A nanobody against an Aspergillus RNase III domain-containing protein

An arginine stands on one of the helices of this site, offering a charged tip for hydrogen bonds and a long stalk for other side chains to lie against. It belongs to our target, an RNase III domain-containing protein from Aspergillus. The structures and the verdicts on binding here all came from computation, and none was checked by experiment.

The target sequence was: MTAHDNPAQYVENYIGYTFKDHAILEEAVNQFNNRRLGFLGDKIVGLLLLDAWYRTNDTCEHGSNTLQHYGSNREMANEARMAKFDQFIEPDRIFHRPWSRQYTHDLATEVEAIVGAVWVDSGRNWEVTGNCYARIRDHLAT

The starting nanobody was: QVQLQESGGGLVQAGGSLRLSCAASGSISGFAGMGWYRQAPGKQREFVAISVFLITSYAGSVKGRFTISRDNAKNTVYLQMNSLEPEDTAVYYCNVRQGKKKYWGQGTQVTVSA

Folding the sequences together gives this model.
């Protein structure tokens, strides 16, 4: 299944979550309307990363490095490409080019917005949201 | 209920390598912690390595020699042990932590001869 055939179902299958309010998923994948969800999702991703790090009992330096690496726009854009979420972003339009800083930012924002959307739609369910993010990072299909 | 099956232990000479595997029979979240502990004769069980999500951490004594990895599709965690020393001789236990629940394997013996 490609994102073009059924974008909502494609994302839901990829992250292992069925949205109750489909409109929030449509917002999350709309590069021109997803900034608020992305802003929320950025902090949720950061907290998920720190929560995972905290459970390793490692140093704060390790935690800081973890946030820097996995929370970066570069890394999240790579995740979006592996998930084929870049199909929702239109590169080489008037204002975007492949490999540009803005294109990378838009891809990262989409990952963050999807995570934010799950958080809102699930009623702030930590375990559900964490699992969805884990699947995006692990690139697992089920 | 999660059941853990460890494998890959054995006897090896110093400087050698072993790869331990631990397969979980139940559903394991990618957010769950999966790791390895070990217990040498007459000593307390000590931490070896853990993988939580994509984040890994190691005990100082094994850092650089041991590598933890996991295959979430197979619910399996691995411990690649290189440059083994006699001091690494122990029973190695797989551990899974998911929410408030903790699961332990029965252990696999690793013996490193001088």
């Amino acid at each position: 299944m490609t994102a073009h055939d059924n974008p909502a179902q494609y994302v839901e299958n990829y992250i292992g979550y069925t949205f109750k309010d489909h409109a929030i998923l449509e917002e999350a994948v709309n590069q021109f309307n997803n900034r608020r969800l992305g802003f929320l999702g950025d902090k949720i991703v950061g907290l998920l990363l720190l929560d995972a790090w905290y459970r390793t009992n490692d140093t704060c330096e390790h935690g800081s490095n973890t946030l820097q690496h996995y929370g970066s726009n570069r890394e999240m854009a790579n995740e979006a490409r592996m998930a084929k979420f870049d199909q929702f972003i239109e590169p080489d339009r008037i204002f975007h080019r492949p490999w540009s800083r803005q294109y990378t930012h838009d891809l990262a924002t989409e990952v963050e917005a999807i995570v934010g959307a799950v958080w809102v739609d699930s009623g702030r369910n930590w375990e559900v949201t964490g699992n969805c993010y884990a699947r995006i990072r692990d690139h697992l299909a089920t | 209920q999660v059941q853990l099956q460890e494998s890959g232990g054995g006897l090896v000479q110093a400087g050698g390598s072993l790869r331990l595997s631990c397969a979980a029979s139940g559903s394991i979240s990618g957010f769950a912690g999966m790791g390895w502990y070990r217990q040498a004769p007459g000593k307390q069980r000590e931490f070896v390595a853990i993988s939580v999500f994509l984040i890994t951490s190691y005990a100082g004594s094994v850092k650089g020699r041991f590598t933890i990895s996991r295959d979430n599709a197979k619910n399996t965690v691995y411990l690649q042990m290189n440059s083994l020393e006699p001091e690494d001789t122990a029973v190695y236990y797989c551990n899974v932590r998911q929410g408030k629940k903790k699961y332990w394997g029965q252990g696999t013996q690793v013996t490193v001869s001088a």

Residues are numbered sequentially along each chain, without an antibody numbering scheme. That arginine is target R55, and at the start it formed a hydrogen bond with the backbone of binder F31, in CDR1. CDR2 supplied most of the other contacts, along the target's helices and a neighbouring loop, while framework N72 bonded to target D138. Each variant was made from the running best and compared with it. All mutations were in the binder.

We begin with I55W, in CDR2, which made the nanobody less likely to bind, by the model. The isoleucine had nestled against target A52, W53, T56 and T66. With tryptophan there, the nanobody could not be placed reliably, perhaps because the double ring was too large for that space.

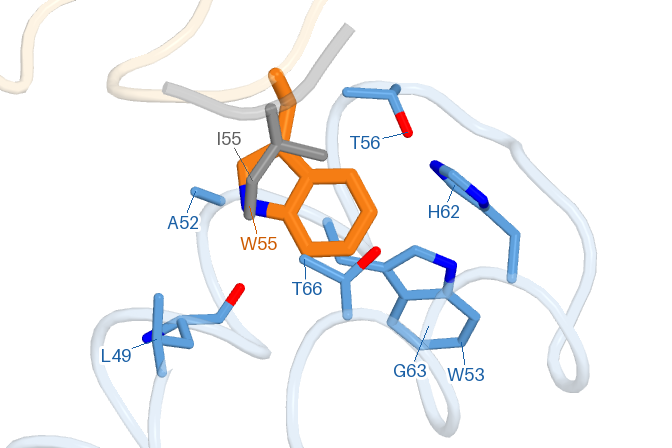
I55W is shown near target A52, W53, T56 and T66, with the old side chain gray, the new one orange and target residues blue. These views use one predicted model apiece and draw its polar contacts as dashes; the text goes by what most predictions agree on, which may be fewer bonds.

F31V in CDR1, with Q98R in CDR3, gave a variant predicted to be less likely to bind. F31 had leaned on target L48 besides bonding to R55, whereas Q98 had no consistent contact. No dependable complex emerged. Valine may have filled too little space, but the added charge could also have mattered.

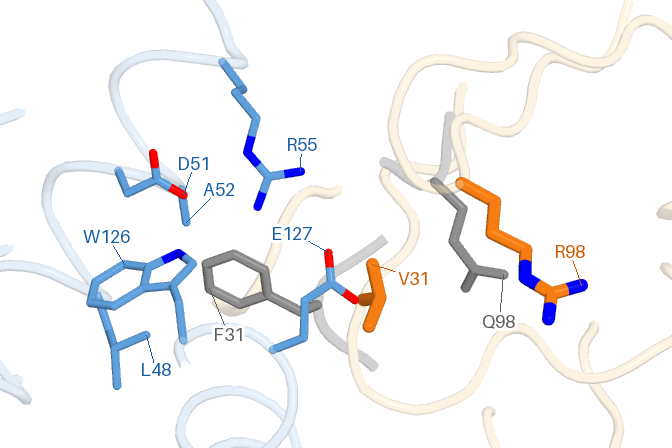
The F31V and Q98R variant is laid onto the earlier design's pose, near target L48, D51 and R55.

With F31T and the CDR2 mutation V52A, the model judged binding less likely. V52 had rested against target A52, R55 and T56, and the variant's position on the target was uncertain. Both mutations shrank a contacting side chain, so lost nonpolar surface is a plausible cause, though their shares cannot be separated.

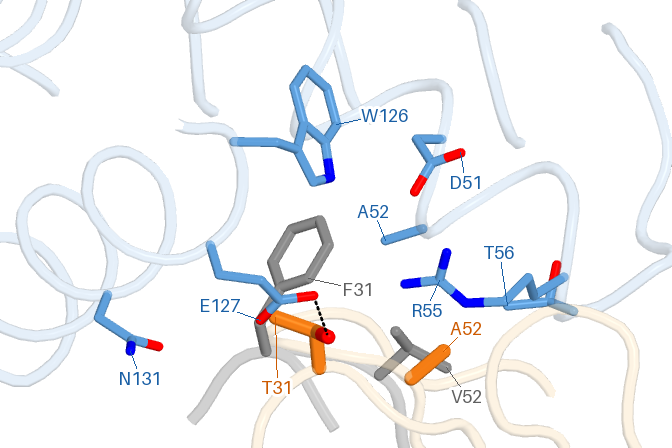
F31T and V52A are shown with target A52, R55 and T56.

G30L, in CDR1, was more likely to bind, by the model. Glycine had made no lasting contact, and leucine now reached target A134. An alanine leaves room on a helix surface for a larger hydrophobic partner, which probably explains the gain. This variant became the running best.

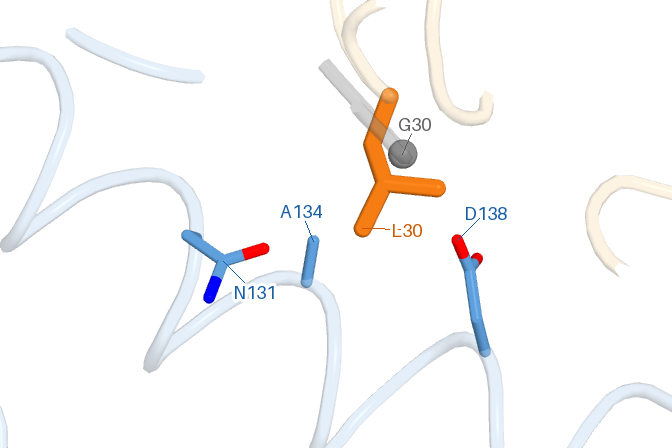
G30L is shown with target N131, A134 and D138.

Adding G33A in CDR1 and F53L in CDR2 made binding more likely in the prediction. Binder A33 only grazed target R55. Leucine at 53 kept the ring's contacts with target A52, Y133 and A134, added L48, and exchanged packing against R137 for a hydrogen bond from its own backbone. Binder L30 also reached target R135. Leucine may have settled better between the helices, although neither mutation was tested alone. Both were carried forward.

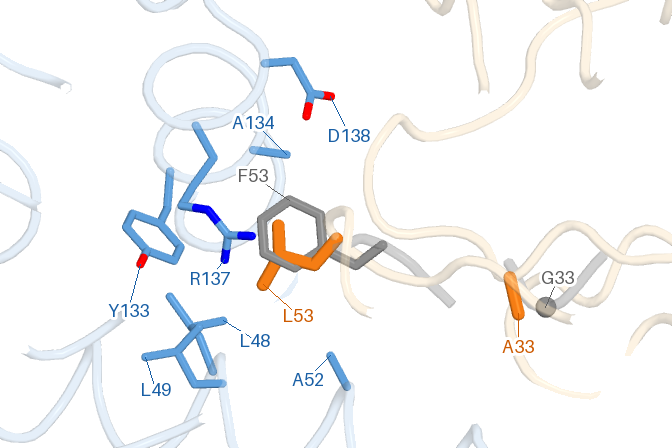
F53L and G33A are shown with target L48, A52, Y133, A134 and R137.

S57V, in CDR2, left the nanobody far less likely to bind, by the model. Serine had hydrogen-bonded to target D58, and valine could only lie against D58 and T56. The bond from binder T56's backbone to target H62 also disappeared, as did some packing by binder V52 and I55. This acidic loop seems to call for a polar partner.

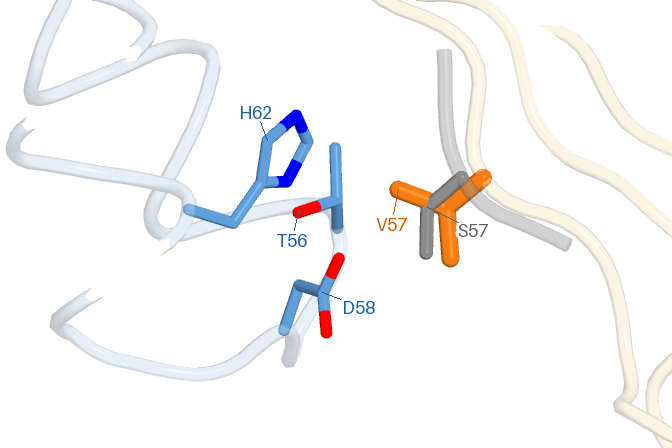
S57V is shown with target T56, D58 and H62.

The pairing of S29Y in CDR1 with I50T in CDR2 was computed to be less likely to bind. Tyrosine merely brushed target E127, as serine had, and threonine kept isoleucine's contact with target T56. Binder F31 even gained contacts with target E127 and N131, and binder R97 bonded to the backbone of target R55. The contacts do not explain this decline.

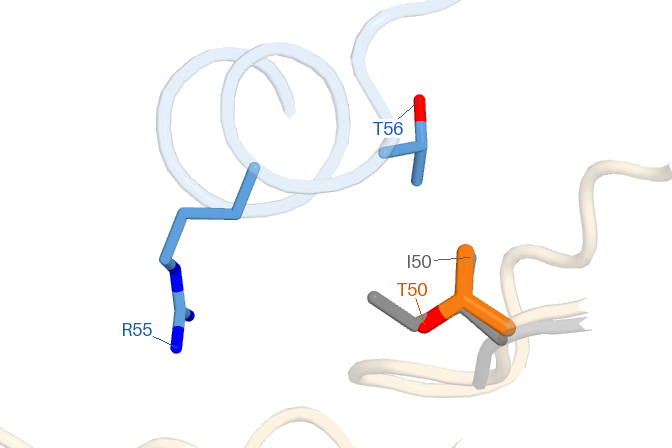
I50T is shown with target R55 and T56.

L53I and I55L, both in CDR2, made the modelled nanobody much less likely to bind. Isoleucine at 53 kept the backbone bond to target R137 but lost L48 and Y133. Leucine at 55 gave up target L49 for W53 and Y70, and binder T56 lost its bond to target H62. These side chains are isomers, so the result suggests that the position of a branch matters at one or both sites.

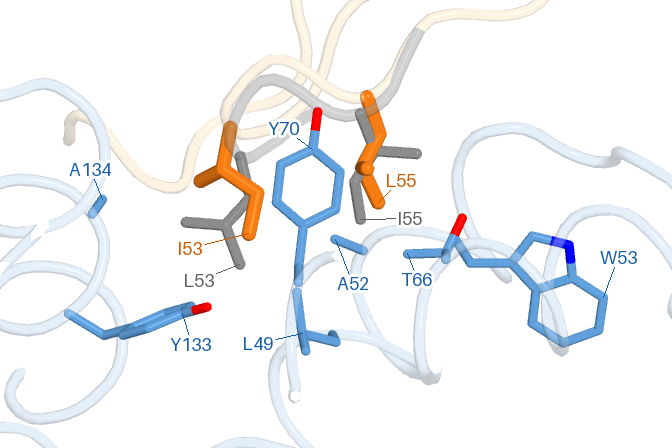
I55L and L53I are shown with target L49, A52, W53, T66, Y70 and Y133.

After I55K, binding was far less likely, by the model. In the running best, isoleucine touched target L49, A52 and T66, and the lysine variant had no trustworthy placement. Burying a charge among those uncharged residues would probably be costly. Taken with the tryptophan result, this suggested a need for a hydrophobic side chain of modest size.

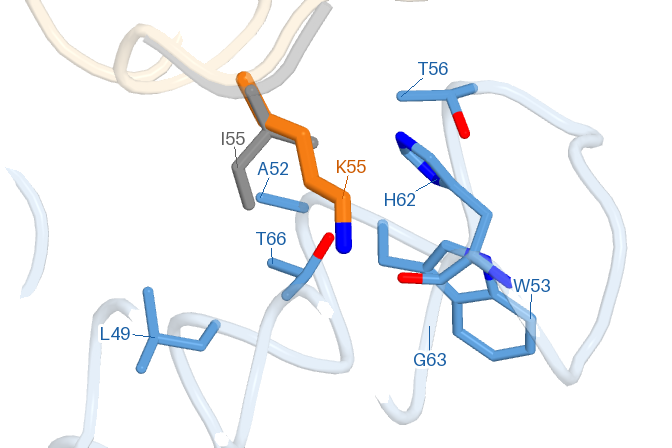
The I55K variant is laid onto the earlier design's pose, near target L49, A52, W53 and T66.

R97W, in CDR3, produced a nanobody that the model found more likely to bind. The arginine had made no regular contact, while tryptophan lay against target R55 and bonded to it through its backbone. Aromatic rings pair well with arginine, and removing a nearby positive charge may also have helped. Binder S29 gained a hydrogen bond to target N131, though binder V52 and I55 lost some packing. W97 joined the running best.

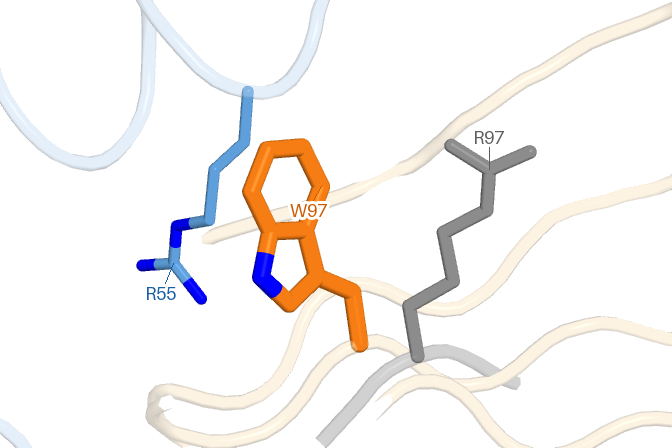
R97W is shown with target R55.

L54V, in CDR2, was about as likely to bind as the running best, by the model. Leucine had touched target R137 and D138, and valine touched Y70 and R137. Binder L53 lost its backbone bond to R137, while binder I55 gained target A52 and W53. These shifts may have balanced out, and leucine was retained.

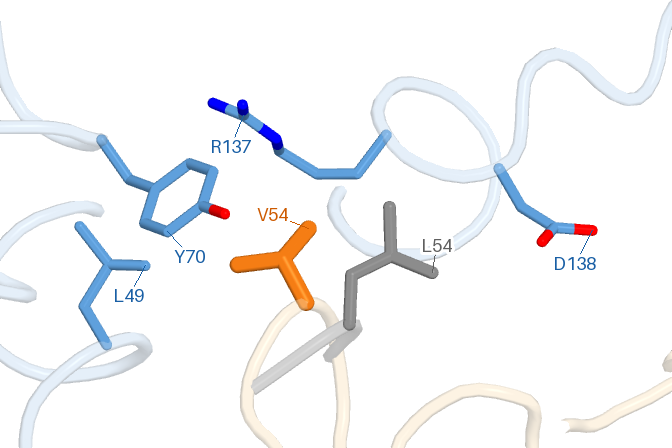
L54V is shown with target Y70, R137 and D138.

When L30S accompanied L54V, the prediction was that binding became less likely. Serine kept the backbone bond to target N131 and the contact with A134, but lost leucine's reach to R135. The shifts around position 54 repeated those just described. Since L54V alone had been neutral on this background, the shorter, polar side chain at 30 was the probable cause.

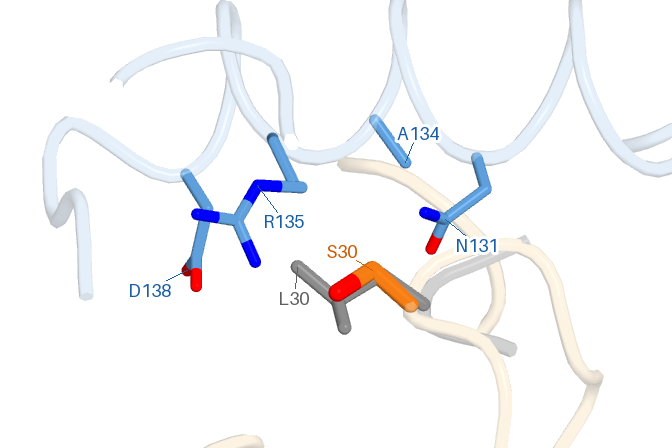
L30S is shown with target N131, A134, R135 and D138.

F31I in CDR1 and S57N in CDR2 together were more likely to bind, by the model. Isoleucine kept the backbone bond to target R55 and the contact with G130, gave up packing on L48, D51 and R55, and reached E127. Asparagine still touched target D58 but now bonded to the backbone of target T56. Binder S29 gained a bond to target E127, and binder L53 regained target L48. Either mutation could have driven the gain, and both entered the running best.

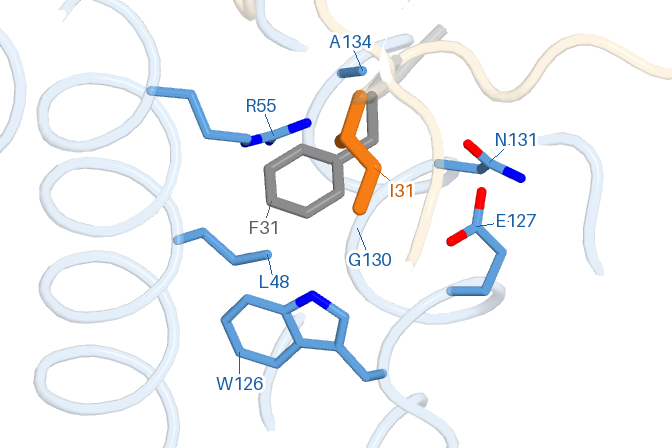
F31I is shown with target L48, R55, E127 and G130.

Combining L53F in CDR2 with W97A in CDR3 made predicted binding less likely. Phenylalanine lost leucine's contact with target L48 and the backbone bond to R137, and alanine scarcely reached target R55, where tryptophan had rested. Binder V52 and L54 picked up some packing, apparently too little to compensate. The result agreed with the earlier gains at these positions, without showing which loss mattered more.

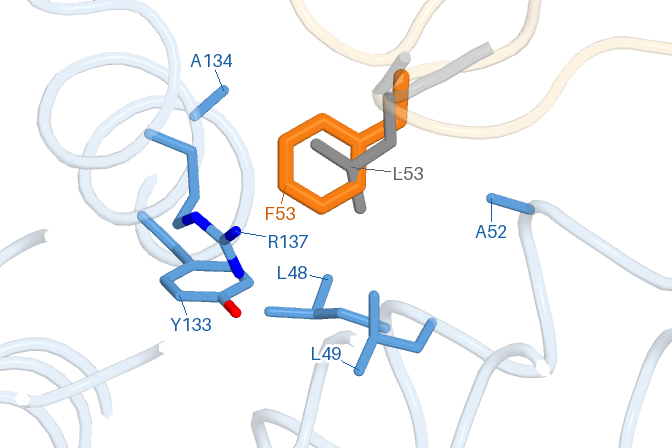
L53F is shown with target L48, A52, Y133, A134 and R137.

L30E in CDR1, with L53G in CDR2, was far less likely to bind, by the model. Binder L30 had covered target N131, A134, R135 and L140, and binder L53 had spanned target L48, L49, A52, Y133 and A134. The variant yielded no convincing complex. Making one leucine charged and removing the other's side chain probably stripped away much of the hydrophobic core of the interface.

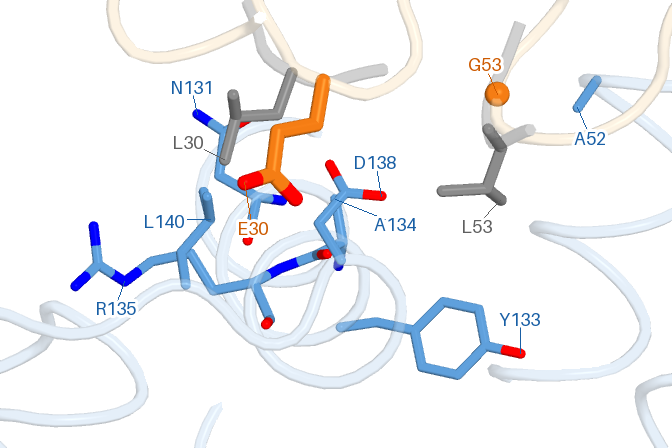
The L53G and L30E variant is laid onto the earlier design's pose, near target A52, Y133, A134, R135 and L140.

With L30N and L54V, the computed complex was much less likely to form. Asparagine kept target N131 and A134 but lost R135 and L140. Valine touched target Y70, which leucine had only skimmed, and binder L53 lost target L48 and its bond to R137. L54V had been neutral in an earlier design, so suspicion fell mainly on the polar residue at 30, although the background had changed.

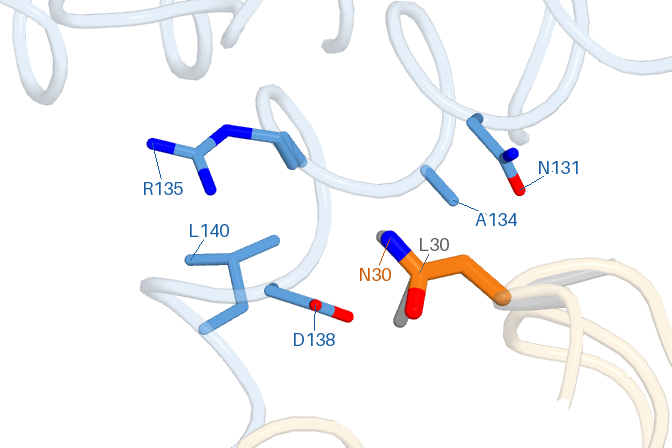
L30N is shown with target N131, A134, R135 and L140.

V52E, in CDR2, was less likely to bind, by the model. Valine had sat against target A52. Glutamate kept that contact and formed a salt bridge with target R55, but it also came close to the like charge of target D51, and binder I31 lost its backbone bond to R55. Those costs seem to have outweighed the salt bridge.

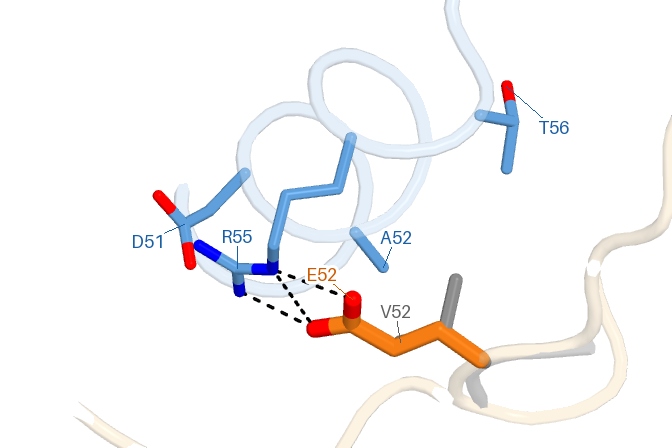
V52E is shown with target D51, A52 and R55.

I50H and V52W, both in CDR2, gave a variant that the model rated far less likely to bind. Isoleucine had touched target T56 and valine target A52, and with rings in their places no reliable arrangement was found. Crowding against the helix is a reasonable guess, though either mutation might have been responsible.

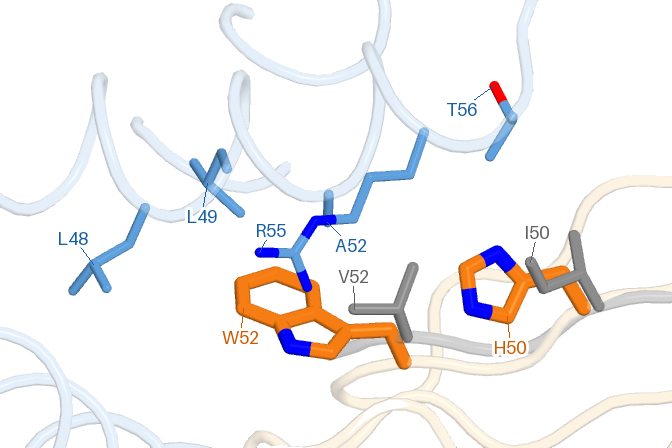
V52W and I50H are shown with target A52, R55 and T56.

The best design overall thus carried G30L, F31I, G33A, F53L, S57N and R97W. It was predicted to be far more likely to bind than the starting nanobody, and its modelled interface was a confident one.

Its sequence was: QVQLQESGGGLVQAGGSLRLSCAASGSISLIAAMGWYRQAPGKQREFVAISVLLITNYAGSVKGRFTISRDNAKNTVYLQMNSLEPEDTAVYYCNVWQGKKKYWGQGTQVTVSA

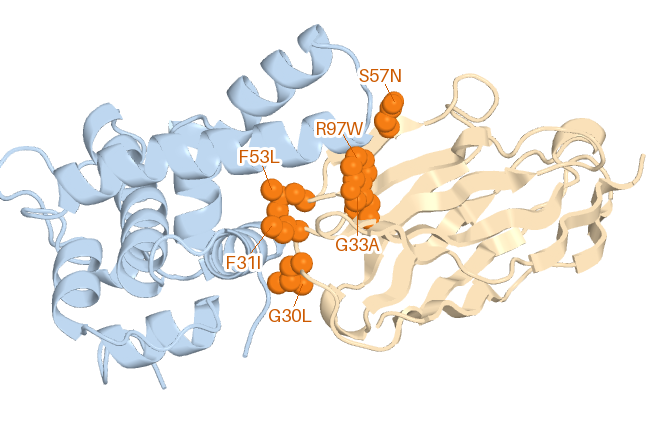
The whole final complex is shown with the target pale blue, the binder pale orange and the side chains that differ from the start as orange spheres.

So what does this target want from a binder? The predictions favor a hydrophobic centre made of well-fitted, medium-sized side chains. Binder L53 lay among target L48, L49, A52, Y133 and A134, and binder L30 extended the cover to target R135 and L140. Beside them, the favored residues were isoleucine at 55, against target T56 and T66, and compact nonpolar side chains at 50 and 52. Position 54 accepted either leucine or valine.

Around that centre, the predictions favor meeting target R55 with tryptophan at binder 97 and a backbone bond from binder I31. They also favor small polar partners at the edges: serine or asparagine at 57 by target D58, serine at 29 by target E127 and N131, and the unvaried framework N72 by target D138. They argue against polar replacements at 30, bulk or charge at 55, valine at 57, and an acid at 52, where reaching target R55 also meant approaching D51. On evidence from paired mutations only, they also discourage rings at 50 and 52 and departures from leucine at 53.